# Reading a nanobody interface on a plasmid stabilization protein

The target is a plasmid stabilization protein from unclassified Acidobacteriota.

Target sequence: MNVSEPASLELTEAVRWYEERRPGWGSRLFDSVTDALTLIEAYSEIGSVRQGPFSARQFRVRGFPYVIVYRVRSDDIYVVAVAHTSRRPGYWSHRD

Starting nanobody, the first parent sequence, with residues counted straight along the chain: EVQLVESGGGLVQAGGSLRLSCVASGILSSNSLLAWYRQPPGNERDWVATIFLDSTVYADSVKGRFTVSRDNAKNTLYLQMNSLEPEDTATYYCWDLSKNIWGQGTLVTVSS

The predicted pose of the binder on its target:
């Protein structure tokens, strides 16, 4: 599993945001992200297919307003975004 | 209990290089979010770099000059700092998100 630079930045910012508001909540967010990534690794087609040319899938981060946007590639799973649900759908569509 | 200890700080001339180390008393996991932060004198702690799995990301102010890496056999996180500028003067901290613990910091002073 590989995580794109923009997705890593989004994760870093989300964790910082929650930890600043309430100590320990950044860790809770990260635990939920890790759980989602573990399920995606085990069941790569678990996420809902987003319509579009890139065949991206989305999987909800439990307990937080985030989705994991990923693609299933021939050799691995590529995490395209850790997207807040309030952001415009498909804003990440130009990411490789 | 797991502890993080930073080392490698010191006084260096502008344009110089330093390598910081963060040694963990427990096992560093590649599934943990590990980061470097810095606190300039009289300022708040700023994010510098993050490593998660094999993905590394950097603050714009250090991109191209700093490199974060991990040696799992030594339970050590590194920050290689090149082309240092006086604005890089700060106390540098490592952070292990999965345990929500910080090191005590190591001071880096960059003189002009």
């Amino acid at each position: 599993m590989n995580v794109s630079e923009p997705a890593s930045l989004e994760l870093t910012e989300a964790v910082r945001w929650y930890e600043e508001r309430r100590p320990g909540w950044g860790s809770r967010l990260f635990d939920s992200v890790t759980d989602a990534l573990t399920l995606i690794e085990a069941y790569s087609e678990i996420g809902s297919v987003r319509q579009g040319p890139f065949s991206a899938r989305q999987f909800r981060v439990r307990g937080f307003p985030y989705v994991i946007v990923y693609r299933v590639r021939s050799d691995d799973i590529y995490v395209v975004a850790v997207a807040h649900t309030s952001r415009r759908p498909g804003y990440w569509s130009h990411r490789d | 209990e797991v502890q993080l200890v930073e080392s490698g700080g010191g006084l260096v001339q502008a344009g110089g290089s330093l390598r910081l180390s963060c040694v963990a008393s427990g096992i560093l996991s590649s599934n943990s979010l590990l980061a470097w932060y810095r606190q300039p004198p009289g300022n708040e702690r700023d994010w510098v770099a993050t490593i998660f799995l094999d993905s590394t990301v950097y603050a714009d102010s250090v991109k191209g000059r700093f490199t974060v890496s991990r040696d799992n056999a030594k339970n050590t996180l590194y920050l290689q700092m090149n082309s240092l500028e006086p604005e890089d003067t700060a106390t540098y901290y490592c952070w292990d998100l999965s345990k929500n613990i910080w090191g005590q910091g190591t001071l880096v002073t960059v003189s002009s």

Every structure and every outcome described here is computed; nothing has been measured in a laboratory.

## CDR1 and its CDR3 neighbor: S32, L33 and L97

Does S32G compromise binding relative to the parent sequence?

Prediction: No, it roughly matches it, so the parent sequence stays as it was. S32 sits in the binder's CDR1 and makes only marginal contact with the target's F30. G32 has no side chain to offer and makes no steady contact. The binder's L97 also loses its contact with F30 in this model, yet the predicted ranking hardly moves. The likely reason is that S32 contributed little to begin with.

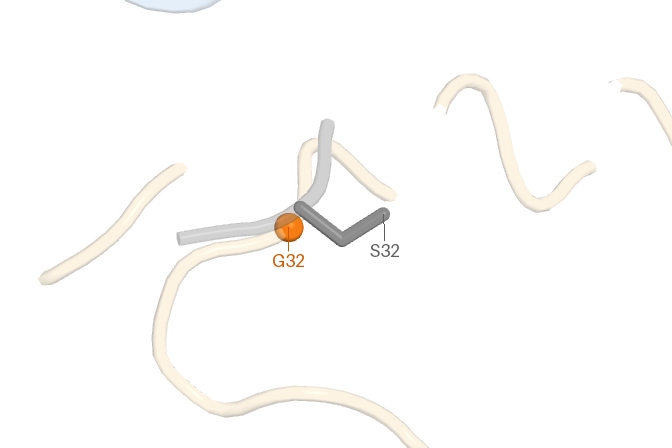
Close-up of S32G, with the old side chain in gray and the new residue in orange; no target residue is close enough to be drawn. Here and below, any dashes link polar atoms that lie close in one sampled model; the text follows the consensus of the predictions, so the two can differ.

Is binding gained or reduced with S32D/L33W?

Prediction: Reduced, and by a large margin; the parent sequence is kept. Beside S32 in CDR1, the binder's L33 rests against the target's L11 and F30, a greasy patch on its helices. With both changes, the model finds no binding arrangement it can trust, so no new contacts can be read. W33 is still hydrophobic but much bulkier, and D32 adds a charge; either could be responsible, and this candidate cannot separate them.

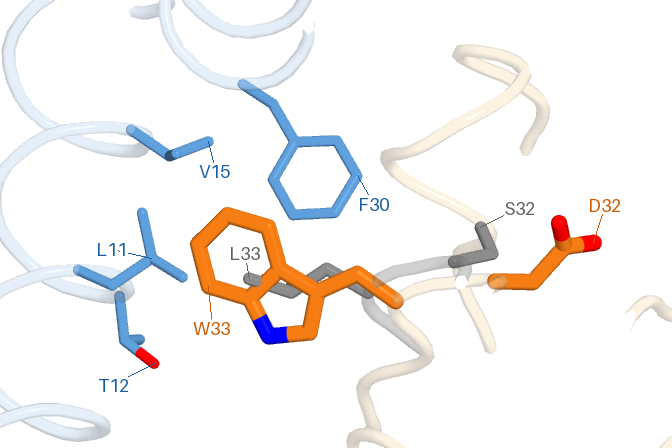
Close-up of S32D/L33W, with the target's L11, T12, V15 and F30 drawn.

Does L33F/L97Y improve complementarity at the interface with the target?

Prediction: No, binding is about unchanged, and the parent sequence remains. F33 keeps L33's contacts with the target's L11 and F30 and adds T12 and V15. In CDR3, Y97 keeps the contact with V15 and the hydrogen bond from the binder's own backbone to S27, but gives up F30. The binding pose shifts, and the binder's N100 now reaches S27. A plausible reading is that the gains and losses roughly cancel.

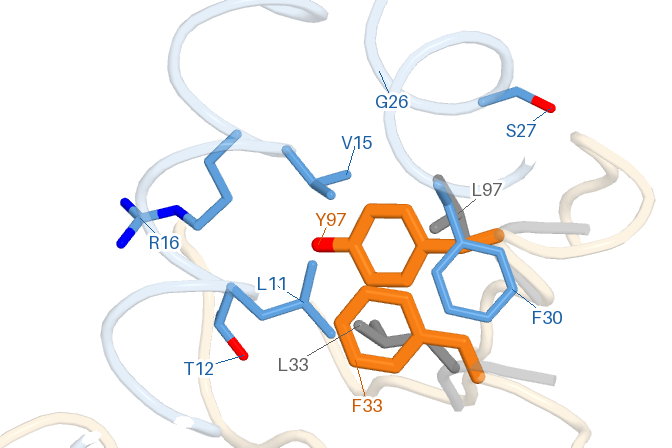
Close-up of L33F/L97Y, with the target's L11, T12, V15, R16, G26, S27 and F30 drawn.

## The CDR2 aromatic, F52, and its surroundings

Sorry for my English, but I want to ask: after the F52L mutation, is the binding to the target going down?

Prediction: Yes, it goes down a long way, so F52 stays. This CDR2 phenylalanine touches four target residues, V3, L11, F30 and L37, which makes it one of the binder's broadest hydrophobic contacts. Leucine is also hydrophobic, but it is smaller and lacks the aromatic ring. No reliable pose emerges with L52, which suggests that greasiness alone is not enough here.

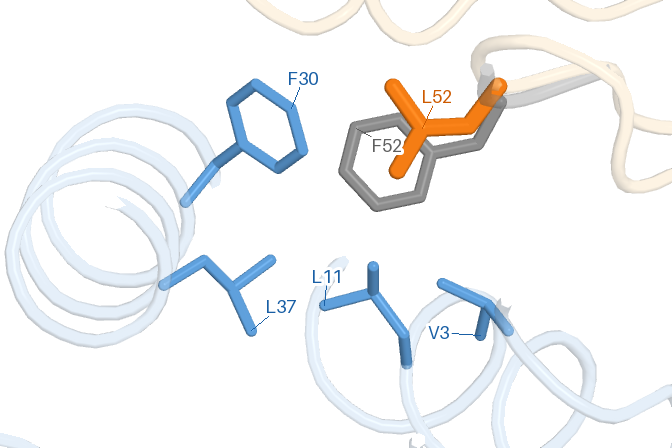
Close-up of F52L, with the target's V3, L11, F30 and L37 drawn.

What's the effect of F52L/L97E on binding to the target?

Prediction: Negative, and strongly so; neither change is carried forward. F52 loses its ring as before, while the binder's L97, which sits against the target's V15 and F30, becomes a charged glutamate. The model again fails to place the binder with confidence. F52L alone is already predicted to be very damaging, so the share due to L97E remains unknown, though a charge is a poor match for those hydrophobic neighbors.

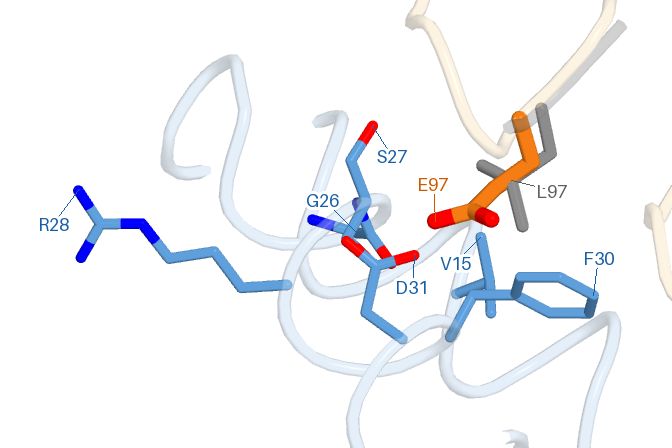
Close-up of L97E from this candidate, with the target's V15, G26, S27, R28, F30 and D31 drawn.

Does F52I compromise binding relative to the parent sequence?

Prediction: Yes, it compromises it severely, and the parent sequence stands. Isoleucine, like leucine, is hydrophobic but has no ring. Against the target's V3, L11, F30 and L37, I52 yields no dependable pose. The likely lesson is that this pocket calls for the size or flat face of an aromatic side chain.

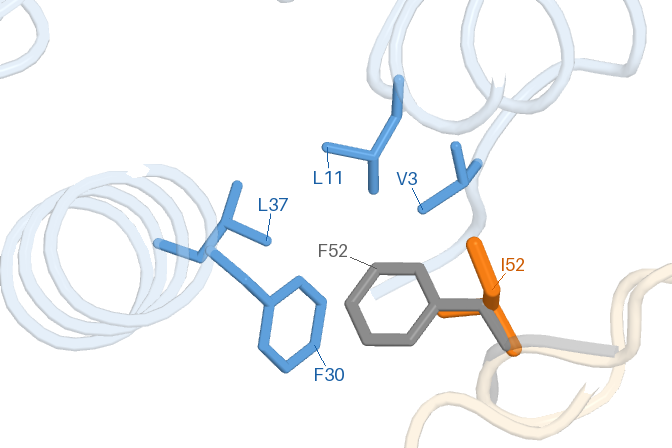
Close-up of F52I, with the target's V3, L11, F30 and L37 drawn.

Is binding gained or reduced with L97Y?

Prediction: Reduced, by a large margin, so L97 is retained. In the parent sequence, this CDR3 leucine meets the target's V15 and F30, while its backbone hydrogen-bonds to S27. Y97 on its own leaves the model without a trustworthy pose. The same tyrosine is tolerated when L33F accompanies it, so its effect appears to depend on the residue at 33. Tyrosine's extra bulk and hydroxyl may need that adjustment, but the contacts do not settle why.

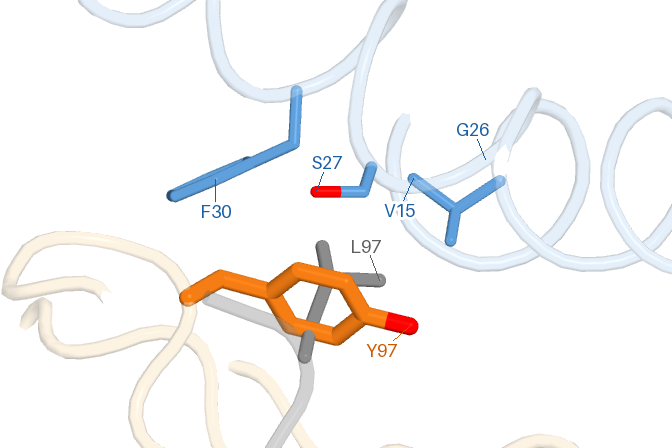
Close-up of L97Y, with the target's V15, G26, S27 and F30 drawn.

Does F52E improve complementarity at the interface with the target?

Prediction: No, binding worsens greatly, and F52 is kept. The change replaces an aromatic side chain with a negatively charged one facing the target's V3, L11, F30 and L37. No confident placement survives. The probable reason is simple: these hydrophobic residues offer a carboxylate nothing to offset the cost of burying its charge.

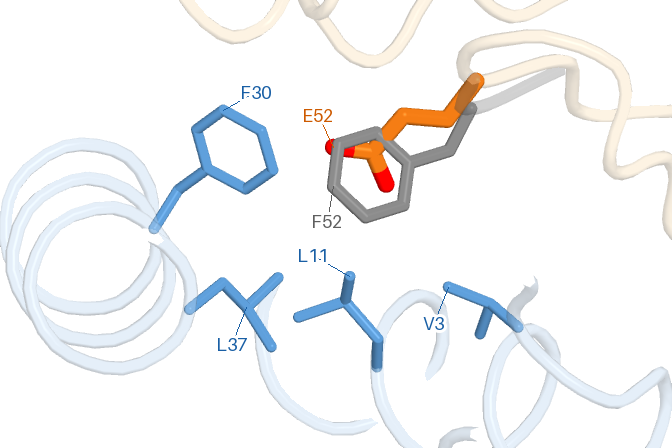
Close-up of F52E, with the target's V3, L11, F30 and L37 drawn.

## CDR1 again: L33

Sorry for my English, but I want to ask: after the L33R mutation, is the binding to the target going down?

Prediction: Yes, it goes down sharply, and the parent sequence is unchanged. The binder's L33 touches the target's L11 and F30, both hydrophobic. R33 is long and positively charged, and with it the model cannot settle on a pose. A charge set against this greasy patch is the likely problem.

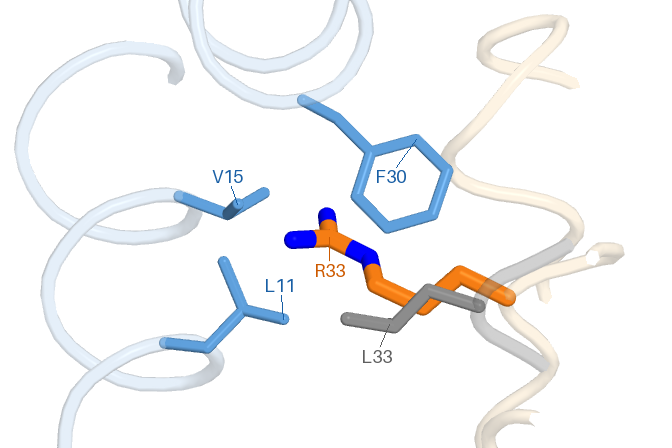
Close-up of L33R, with the target's L11, V15 and F30 drawn.

## The polar and hydrophobic edge of CDR2: T50, D54, S55 and V57

What's the effect of S55D/V57A on binding to the target?

Prediction: Negative, plainly though not drastically; both changes are dropped. The binder's S55 hydrogen-bonds to the target's S8, and V57 covers E5, S8 and L9. D55 instead touches L9 and T12 and forms a salt bridge with R16, but it also lies near E13, which carries the same charge. The smaller A57 contacts only R16. The binder's D60 gains a contact with E19. The new salt bridge seemingly does not repay what is lost, though the two changes cannot be judged apart.

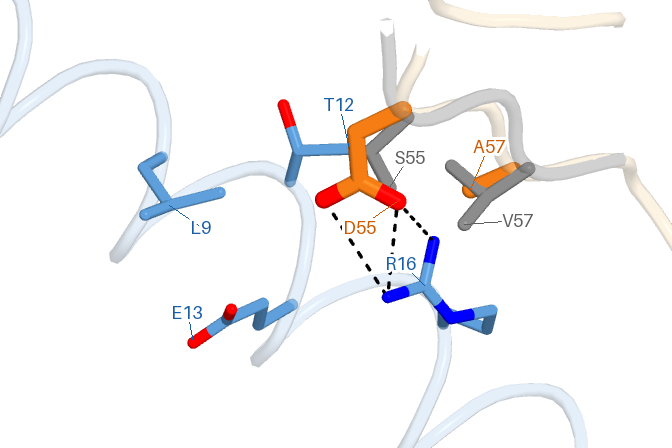
Close-up of S55D/V57A, with the target's L9, T12, E13 and R16 drawn.

Does T50D/D54G compromise binding relative to the parent sequence?

Prediction: No, it's a large improvement, and both changes enter the new parent sequence. The binder's T50 hydrogen-bonds to the target's T12; D50 keeps that bond and also rests against T12. Position 54 makes no steady contact before or after. The pose shifts, letting the binder's D46 form a salt bridge with R16, L53 touch V3 and S98 touch F30. These added contacts, especially the pairing of opposite charges, may explain the gain, but credit cannot be divided between the two changes.

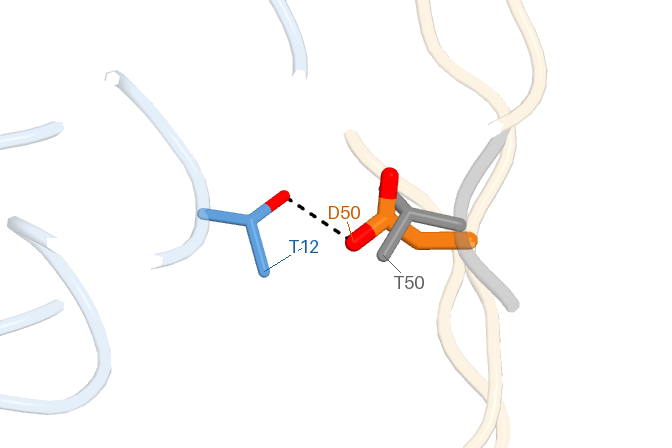
Close-up of T50D from this candidate, with the target's T12 drawn.

Is binding gained or reduced with S55N/V57L?

Prediction: Reduced, heavily, so the parent sequence keeps S55 and V57. In that parent, S55 hydrogen-bonds to both S8 and the backbone of V3 on the target. N55 keeps the S8 bond but loses the one to V3. L57 trades S8 for E13 while holding L9. Elsewhere, the binder's L33 swaps L11 for V15, F52 gains S8, D46 loses its salt bridge with R16, and W47 loses L9. Both new side chains are larger, which may disturb the fit, but neither can be blamed alone.

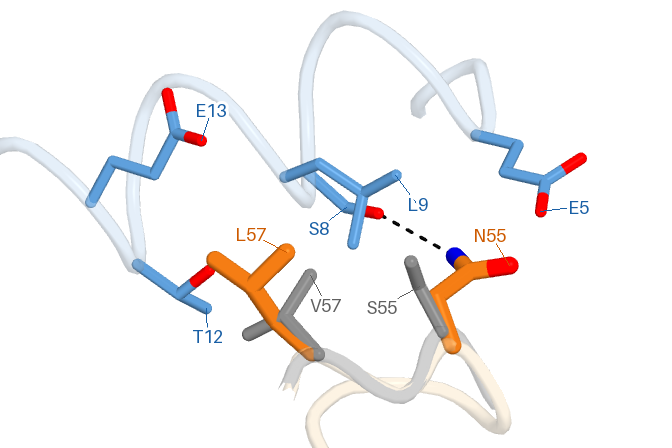
Close-up of S55N/V57L, with the target's E5, S8, L9, T12 and E13 drawn.

## CDR3 and CDR2 together: L97, N100, D50 and F52

Does D50E/L97R improve complementarity at the interface with the target?

Prediction: No, binding worsens greatly, and neither change is kept. The binder's D50 meets T12, while L97 meets V15, S27 and F30. E50 keeps the negative charge on a longer side chain; R97 puts a positive charge where a hydrophobic one sat. The model offers no reliable pose. R97 looks the harsher swap chemically, but the pair is not separated.

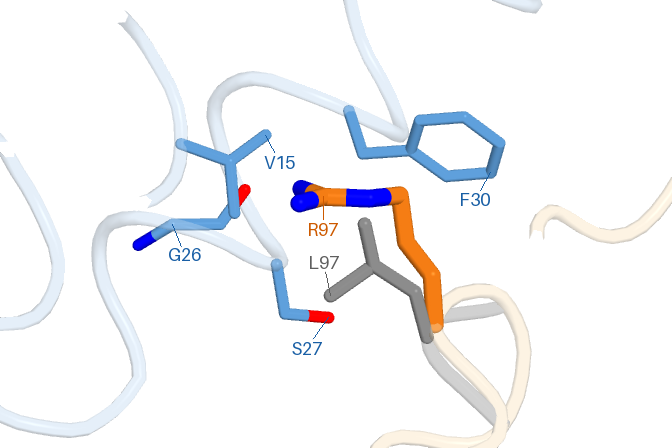
Close-up of L97R from this candidate, with the target's V15, G26, S27 and F30 drawn.

Sorry for my English, but I want to ask: after the N100T mutation, is the binding to the target going down?

Prediction: Yes, it goes down substantially, so N100 stays. This CDR3 asparagine sits against the target's S27, and the shorter T100 hardly reaches it. Contacts farther away vanish too: the binder's L33 with L11, D46 with R16, and W47 with L9. The local loss looks small, so the wider disruption probably matters more.

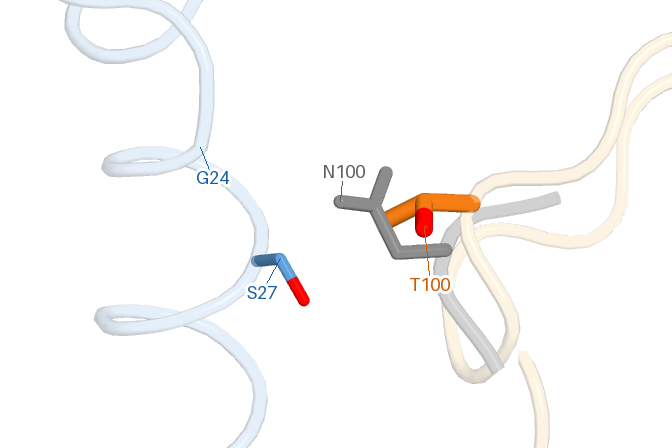
Close-up of N100T, with the target's G24 and S27 drawn.

What's the effect of S32R/F52I on binding to the target?

Prediction: Negative, by a wide margin; the parent sequence is kept. R32 adds a positive charge in CDR1 near the target's F30, and I52 removes the ring that meets V3, L11, F30 and L37. No pose can be trusted. Since F52I alone is predicted to be very harmful in the starting design, S32R cannot be assigned a share.

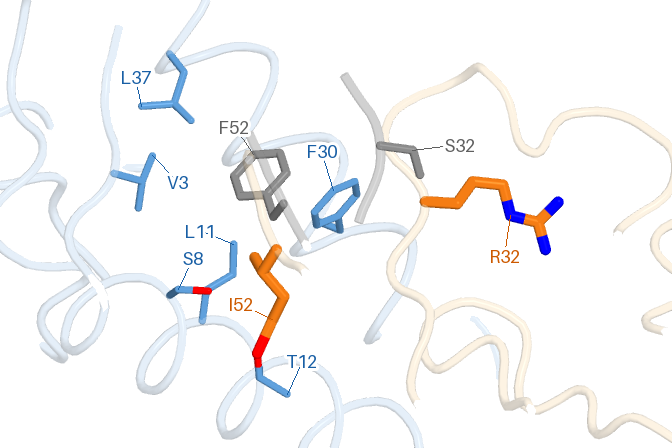
Close-up of S32R/F52I, with the target's V3, S8, L11, T12, F30 and L37 drawn.

Does F52L compromise binding relative to the parent sequence, now that D50 and G54 are in place?

Prediction: Yes, it compromises it badly, and F52 remains. The phenylalanine still touches the target's V3, L11, F30 and L37 in this parent, and L52 again leaves no confident pose. The improved surroundings do not rescue the smaller, ringless side chain, which fits the earlier inference about aromatic size.

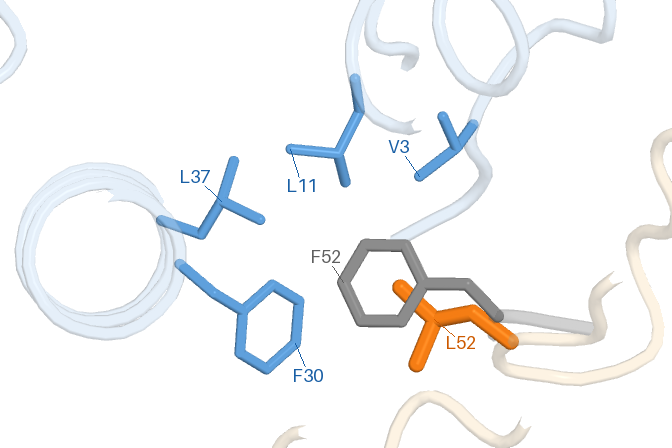
Close-up of F52L in the newer parent sequence, with the target's V3, L11, F30 and L37 drawn.

Is binding gained or reduced with N100R?

Prediction: Reduced, strongly, so N100 is retained. R100 still touches the target's S27, yet other contacts disappear: the binder's L33 with L11, D46 with R16, and F52 with V3. Touching S27 is evidently not sufficient. Arginine's greater length and charge may upset the surrounding fit.

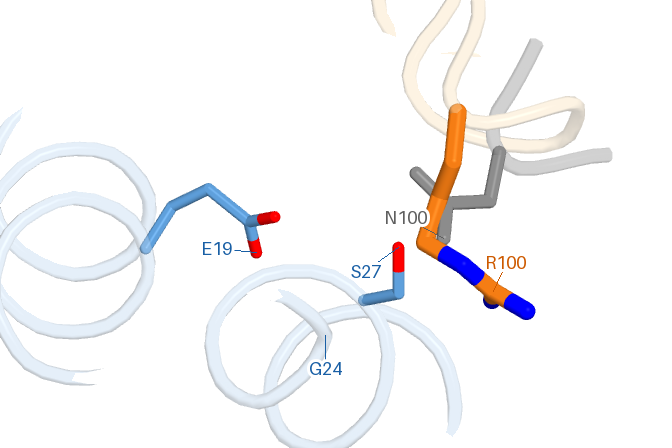
Close-up of N100R, with the target's E19, G24 and S27 drawn.

Does F52L/N100G improve complementarity at the interface with the target?

Prediction: No, binding worsens greatly, and the parent sequence is unchanged. L52 lacks the ring that meets V3, L11, F30 and L37, and G100 has no side chain to set against the target's S27. The model finds no dependable pose. F52L is predicted to do this much harm by itself, so N100G's part stays unclear.

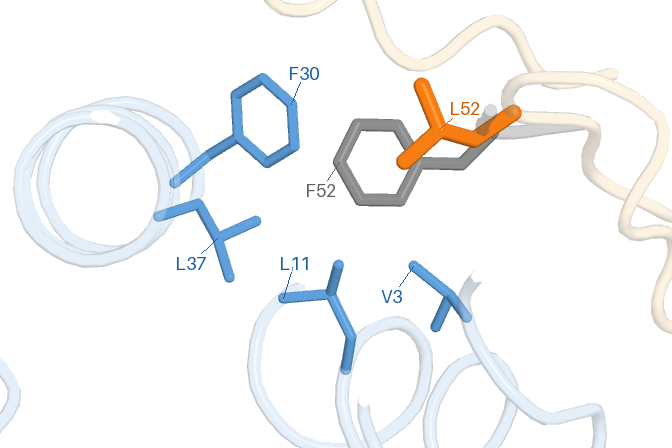
Close-up of F52L from this candidate, with the target's V3, L11, F30 and L37 drawn.

## The S55 position in CDR2

Sorry for my English, but I want to ask: after the S55T mutation, is the binding to the target going down?

Prediction: No, it goes up instead, by a clear step, and T55 joins the parent sequence. Like S55, T55 hydrogen-bonds to the backbone of the target's V3. It gives up the hydrogen bond to S8 but now rests against both S8 and E5. The binder's D50 loses its packing against T12, though its hydrogen bond there remains. Threonine keeps serine's hydroxyl and adds a methyl group, which may supply the extra contact.

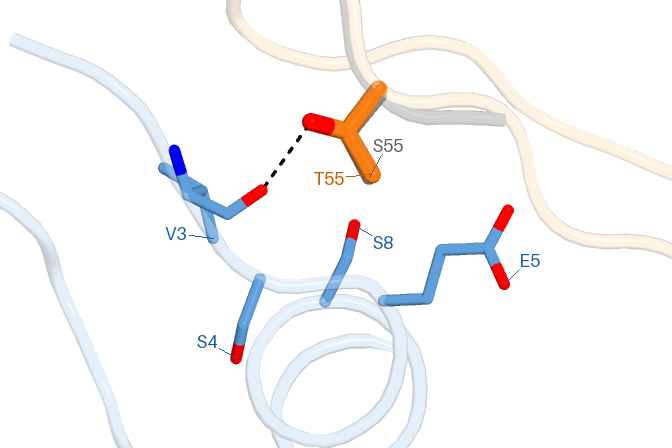
Close-up of S55T, with the target's V3, S4, E5 and S8 drawn.

## The resulting interface and what this target wants

The best candidate overall carries T50D, D54G and S55T, and is predicted to bind far better than the starting design.

Final sequence: EVQLVESGGGLVQAGGSLRLSCVASGILSSNSLLAWYRQPPGNERDWVADIFLGTTVYADSVKGRFTVSRDNAKNTLYLQMNSLEPEDTATYYCWDLSKNIWGQGTLVTVSS

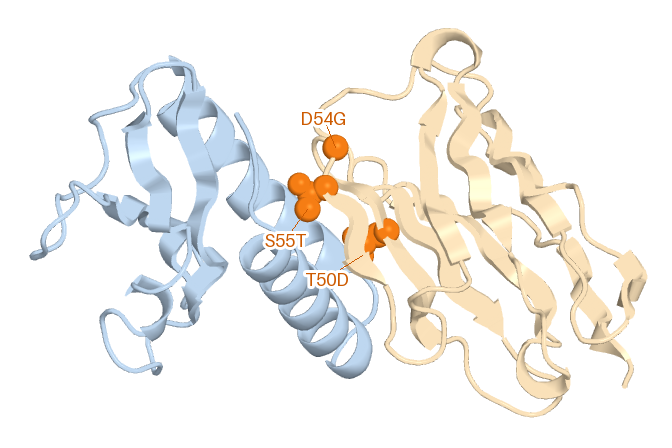
The whole final complex, with the target in pale blue, the binder in pale orange and the side chains that differ from the start as orange spheres.

The predictions favor a hydrophobic core with a few well-placed polar contacts. At 52, keep phenylalanine against the target's V3, L11, F30 and L37: leucine, isoleucine and glutamate all fail badly. At 33, favor a hydrophobic side chain and avoid arginine; phenylalanine is tolerated alongside L97Y, while tryptophan was only tried with S32D. At 97, leucine is the safest choice, since tyrosine alone fares badly and charged residues appear only in failing pairs.

Around this core, aspartate at 50 is favored together with glycine at 54, alongside a salt bridge from the binder's D46 to the target's R16. At 55, a small hydroxyl side chain suits the V3 backbone, with threonine preferred to serine; aspartate and asparagine did poorly, but only with V57 changed too. Valine at 57 is therefore the cautious choice. At 100, keep asparagine near S27, as threonine and arginine are both predicted to be costly. Position 32 is forgiving of glycine, but charges there remain unproven because they were never tested alone.